Engineer: The target is an antibiotic biosynthesis monooxygenase family protein from Streptosporangiales, possibly one domain of it. Its site spans helices, strand residues and a loop.

Target: MIAVTRFTVPAEEAESFTGQARSVLTALETMPGHDGGRLARAMDDQDLWLMITEWEGAGFYRRALSNFEVRMAILPLMTYMINEPGAYEPV

Starting nanobody: EVQLVESGGGLVQTGDSLRLSCAASGSTGIFWYMAWFRQAPGKQRELVARVGPLGNTEYADFAKVRFTISRDTAKQTVYLQMSSLRPEDTAVYYCAVDLNLKDYWGQGTQVTVSS

Modelled complex:
Amino acid sequence: MIAVTRFTVPAEEAESFTGQARSVLTALETMPGHDGGRLARAMDDQDLWLMITEWEGAGFYRRALSNFEVRMAILPLMTYMINEPGAYEPV
Amino acid sequence: EVQLVESGGGLVQTGDSLRLSCAASGSTGIFWYMAWFRQAPGKQRELVARVGPLGNTEYADFAKVRFTISRDTAKQTVYLQMSSLRPEDTAVYYCAVDLNLKDYWGQGTQVTVSS
């Protein structure tokens, strides 16, 4: 299972956002079923960011999002989120 | 004192579409999960759809094809786009949200689908 979340982040907030996003990846890394995570910025749109994580299954991802430390790490990022589907099944 | 205001319900015909909206008032935080439930007369309340903090969605089997949940986190609003409505979709639809580890529920909006 692949989780993808995109964010719109003003340039002046990029440094703070990057630190917060890496804290999310660190927290998710400790969760059962975690198989990888990356943070990236679009090459042709400096305000557009991508967080991608991989999971053994959707259930592992859902349970990871219920963890209190994960929740506290994610909350500051939610104001930047692009409203779109974020869960994918590998084919 | 979080208050959830549902709108968009009503009486429609089979095959019609409806868009339900639920907006918060009195909230000072960001909702974690946002969801729609429904309850038909004489039946148990059941999940229709849920959207998580990072855009992860979950649908009941009856909703997967015909309904779409979405959220606007900045506006703290959740939507349910219902298409191809059937008489069996007749129910009271409830908005539910998780804020600060507590669940809040709206009062519900009636959806009635006539033949």

Analyst: Every structure and outcome here is a model's prediction, not an assay measurement. Numbering is sequential along each chain, without an antibody scheme. Each design is compared with the reference, the best so far.

Engineer: Binder E58 in CDR2 grazes target R62. Does E58->P improve affinity?

Analyst: No, predicted affinity drops. No reliable pose emerges; proline may distort the backbone, or the acid may be missed.

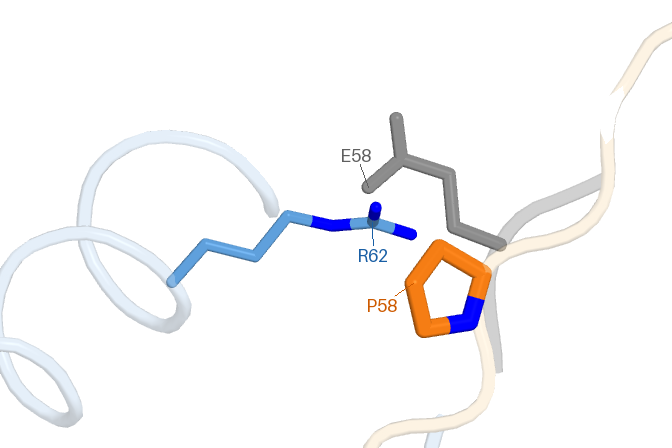
E58->P beside target R62, with the old side chain gray, the new one orange and target residues blue. Here and below, any dashes link polar atoms that lie close in one sampled model; the discussion ignores those that don't recur across predictions.

Engineer: F31 in CDR1 brushes target M78. Is F31->R likely to gain or lose affinity?

Analyst: Likely to lose a great deal, by prediction. The binder has no dependable placement, which so slight a contact doesn't explain.

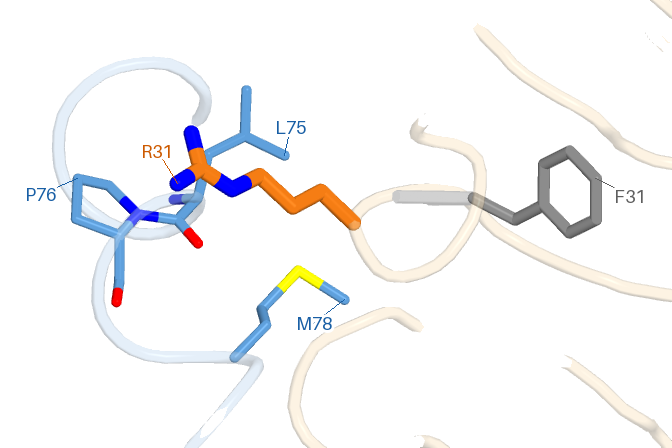
F31->R laid onto the earlier pose, with target L75, P76 and M78.

Engineer: L101 in CDR3 rests against target F68 and R71. What would you expect from L101->Y?

Analyst: Expect stronger binding, probably; this becomes the reference. Tyrosine keeps both partners, and its flat ring may fit better against an aromatic ring and arginine's planar tip.

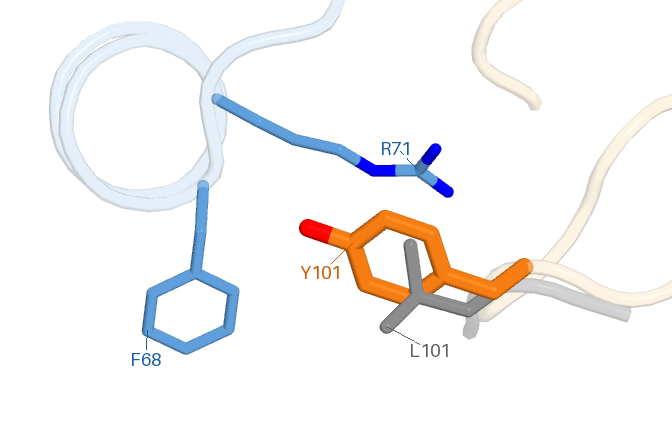
L101->Y with target F68 and R71.

Engineer: P53 in CDR2 sits against target L65 and M78. Does P53->V give the target a stronger partner?

Analyst: No, a far weaker one is predicted, without a trustworthy pose. Valine is also hydrophobic, so proline's hold on the loop's shape may be what matters.

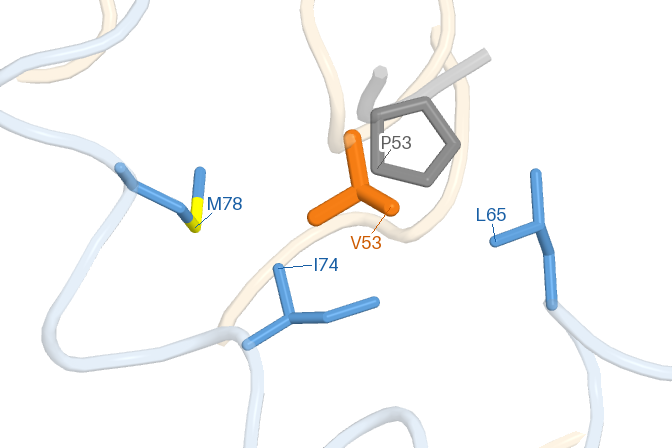
P53->V with target L65, I74 and M78.

Engineer: Y33 in CDR1 lightly touches target R62 and L65. Is the binder worse after Y33->L?

Analyst: Yes, it is predicted to bind far worse. Its placement becomes uncertain, and those faint contacts don't say why.

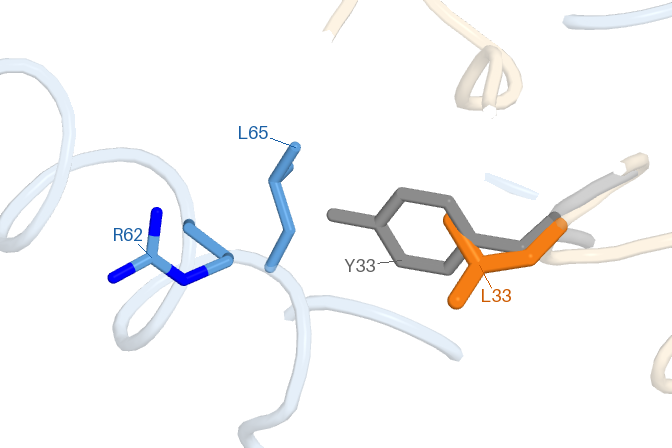
Y33->L laid onto the earlier pose, with target R62 and L65.

Engineer: Does Y33->D improve affinity when paired with L99->P, at a CDR3 leucine that skims target R71?

Analyst: No, predicted affinity drops sharply, and no credible pose remains. The new charge or a constrained CDR3 could be responsible.

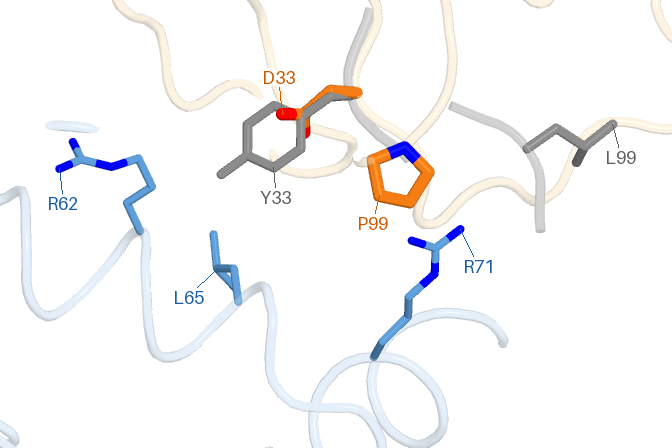
Y33->D and L99->P laid onto the earlier pose, with target R62, L65 and R71.

Engineer: In the reference, I30 in CDR1 contacts target M78, G55 in CDR2 hydrogen-bonds backbone to backbone with target G86, and E58 forms a salt bridge with target R62. Assess I30->V, G55->Y and E58->Q together.

Analyst: Likely to lose affinity, the model says. V30 keeps its contact, and Y55 lies along target M81 through E84 without the G86 bond. The salt bridge goes. Binder L54 gains packing on target Y61, L65 and M81, but binder L54 and T73 lose their backbone bonds to target T5 and N83, respectively. Extra packing may not repay the lost polar links.

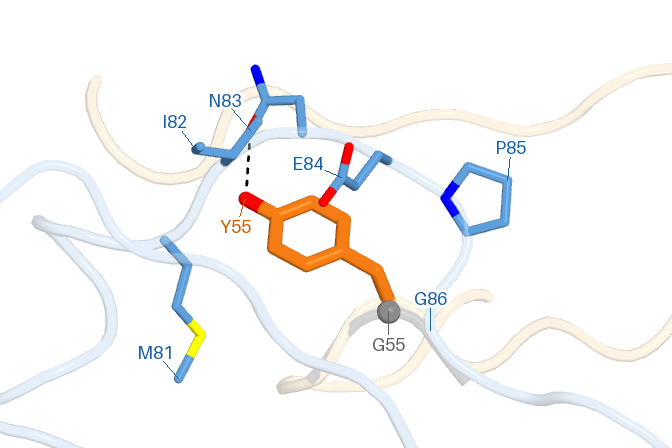
G55->Y with target M81 through G86.

Engineer: What would you expect from Y33->S, near target R62 and L65, with G55->Q, at the backbone link to target G86?

Analyst: Expect stronger binding, probably, so both swaps join the reference. Q55 keeps the link, S33 has no steady contact, and binder W32 loses its hydrogen bond to target L65's backbone. These contacts don't explain the gain, and neither swap can be credited alone.

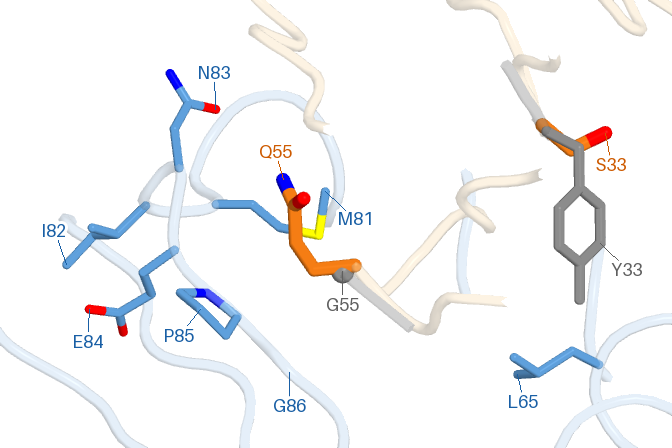
G55->Q and Y33->S with target L65 and M81 through G86.

Engineer: Binder I30 now leans on target M78 and T79, while F31 just reaches M78. Do I30->V and F31->N make a stronger partner?

Analyst: No, a much weaker one is predicted, with no settled pose. Both designs replacing F31 fare badly, hinting that its ring supports CDR1, though V30 may contribute here.

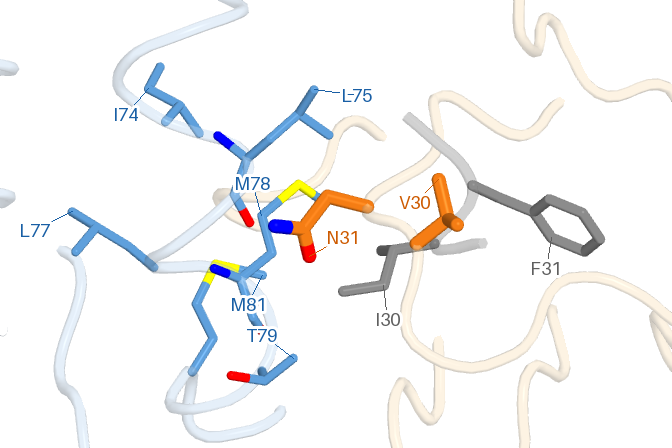
F31->N and I30->V laid onto the earlier pose, with target residues including L75, M78 and T79.

Engineer: In CDR2, N56 touches target Y61 and T57 has no steady partner; D98 in CDR3 forms a salt bridge with target R71. Is the binder worse after N56->F, T57->D and D98->E?

Analyst: No, it is predicted to bind better and becomes the reference. F56 nestles among target M1, A58, Y61, R62, L65 and A87, D57 grazes target P85 through A87, and E98 keeps the bridge. Binder L54 adds packing against target T5 and F7, and Q55 bonds to target E84's backbone, while binder P53 loses target M78 and binder D72 loses target N83. Filling a largely hydrophobic patch with a ring plausibly helps, but that swap isn't isolated.

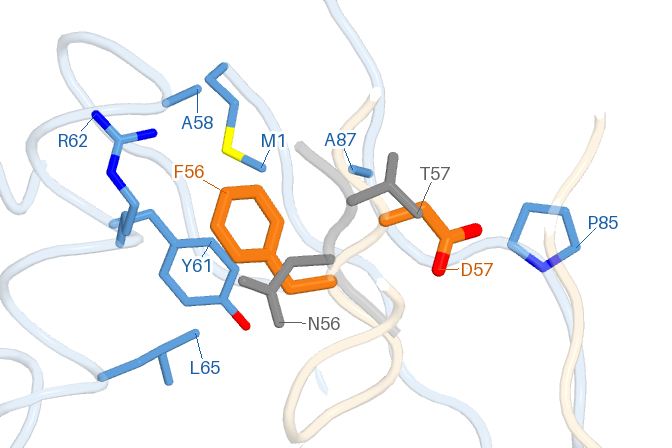
N56->F and T57->D with target M1, A58, Y61, R62, L65, P85 and A87.

Engineer: W32 in CDR1 lies against target R71, I74, L75 and M78. Is W32->G likely to gain or lose affinity?

Analyst: Likely to lose heavily, by prediction. The pose shifts, and G32 only skims target L65, S66 and R71. Binder I30 loses target M78, L54 loses target T5, and binder R50 nears the like-charged target R62. The large ring probably anchors the binder on this helical surface.

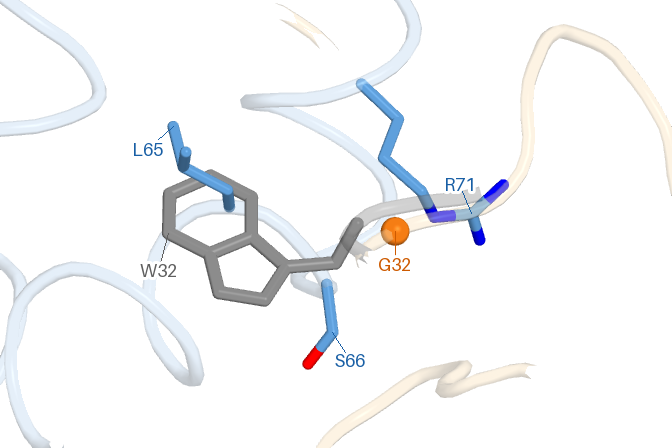
W32->G with target L65, S66 and R71, the old binder laid onto the new pose.

Engineer: Binder Q55 bonds to the backbone of target E84 and G86. What would you expect from Q55->K?

Analyst: Expect much weaker binding. K55 keeps the G86 bond but trades E84 for bonding and packing with target N83. Framework T73 loses its own N83 bond, and binder L54 leaves target F7. Lysine may disrupt a network that glutamine's neutral amide suits.

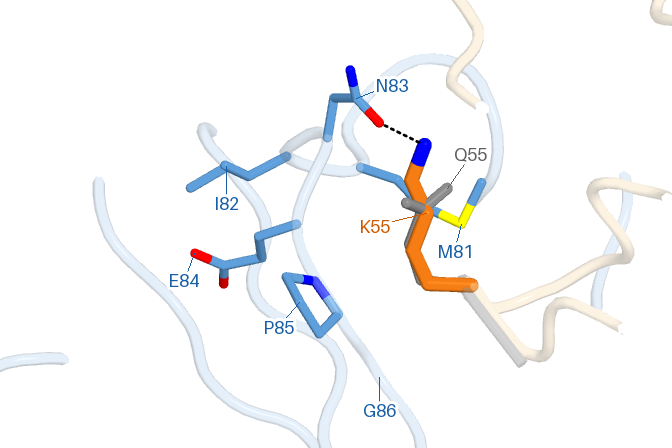
Q55->K with target M81 through G86.

Engineer: Binder W32 still covers target R71, I74, L75 and M78. L54 meets target T5, F7 and I74, and F56 fills the patch around target Y61. Do W32->Y, L54->F and F56->D make a stronger partner?

Analyst: No, a far weaker one is predicted. Y32 and F54 keep their packing partners, but D56 retains only target Y61 and L65, and hydrogen bonds to target T5, E84 and N83 vanish. A charge in that hydrophobic patch is a plausible cost, though all three swaps may contribute.

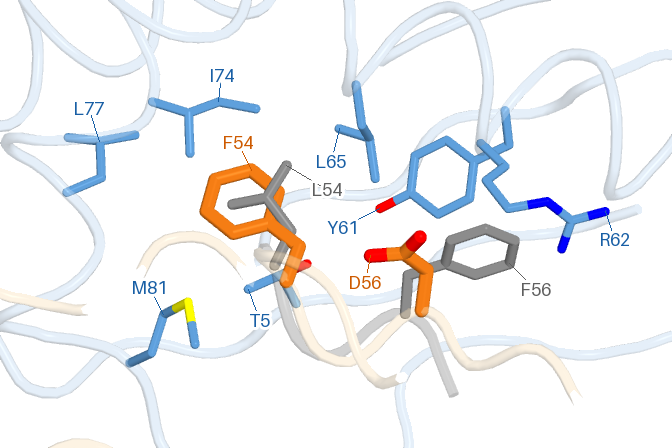
L54->F and F56->D with target residues including T5, Y61, L65, I74 and M81.

Engineer: Binder E58 lies against target R62 in a salt bridge, and N100 in CDR3 brushes target R71. Is the binder worse after E58->F and N100->L?

Analyst: Yes, it is predicted to bind far worse, with no reliable placement. Phenylalanine cannot pair charges with arginine, which may account for part of the loss.

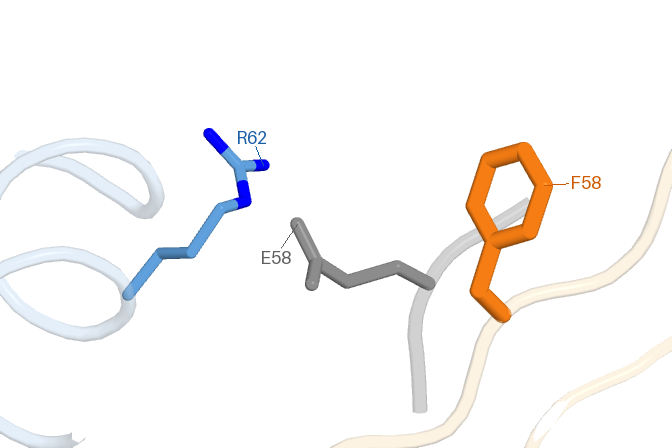
E58->F with target R62.

Engineer: Does N100->T alone, at that light contact with target R71, improve affinity?

Analyst: No, predicted affinity drops steeply. T100 still brushes that arginine. The binder's own R71 gains a backbone bond to target N83, while L54 loses target F7 and Q55 its bond to target E84. The local contact doesn't explain this; asparagine may help shape CDR3.

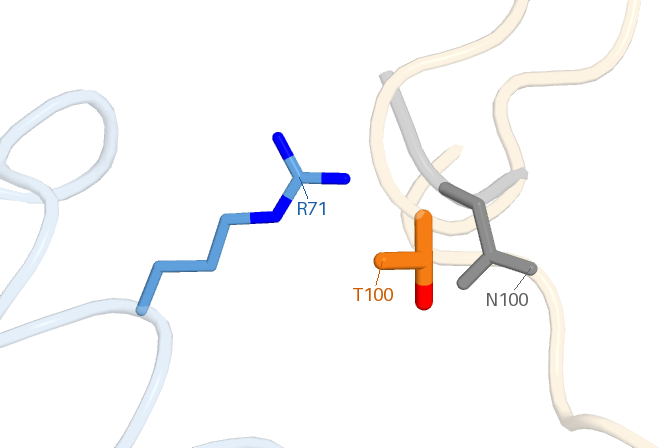
N100->T with target R71.

Engineer: Assess L54->K with F56->L, replacing the leucine against target T5, F7 and I74 and the ring beside target Y61 and L65.

Analyst: A large loss of affinity is predicted, and no convincing pose forms. Lysine probably brings charge into hydrophobic surroundings, and leucine may underfill the ring's space.

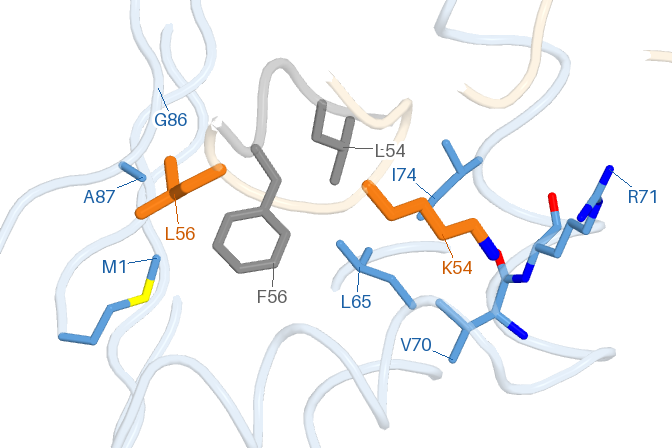
F56->L and L54->K laid onto the earlier pose, with target residues including M1, L65, I74 and A87.

Engineer: Which design is best overall?

Analyst: The one carrying Y33->S, G55->Q, N56->F, T57->D, D98->E and L101->Y. It is predicted to bind far better than the start, with a confidently modelled interface.

Its sequence: EVQLVESGGGLVQTGDSLRLSCAASGSTGIFWSMAWFRQAPGKQRELVARVGPLQFDEYADFAKVRFTISRDTAKQTVYLQMSSLRPEDTAVYYCAVELNYKDYWGQGTQVTVSS

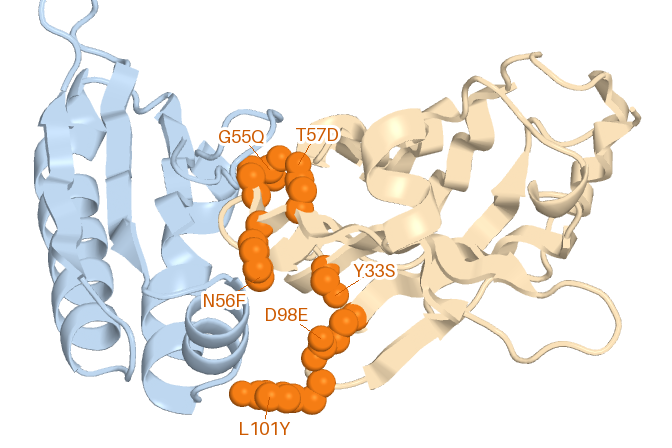
The final complex, with the target pale blue, the binder pale orange and side chains that differ from the start as orange spheres.

Engineer: What does this target want from a binder?

Analyst: The predictions favor hydrophobic packing edged by polar links. Aromatic rings suit binder W32 against target I74, L75 and M78, F56 around target Y61 and L65, and Y101 against target F68 and R71. Only Y101's gain is isolated by a single swap. Binder I30, P53 and L54 add nonpolar contact.

They also favor acids at binder 58 and 98, facing target R62 and R71, and hydrogen bonds from L54's backbone to target T5, Q55 to target E84 and G86, and T73 to target N83.

They disfavor stripping the binder's W32, replacing P53, lysine at 55 and, judging from combined swaps, charges at 54 or 56. Light contact doesn't make a position free to change: binder F31 and N100 appear best kept, and position 33 accepts serine alongside Q55 yet fares badly with leucine.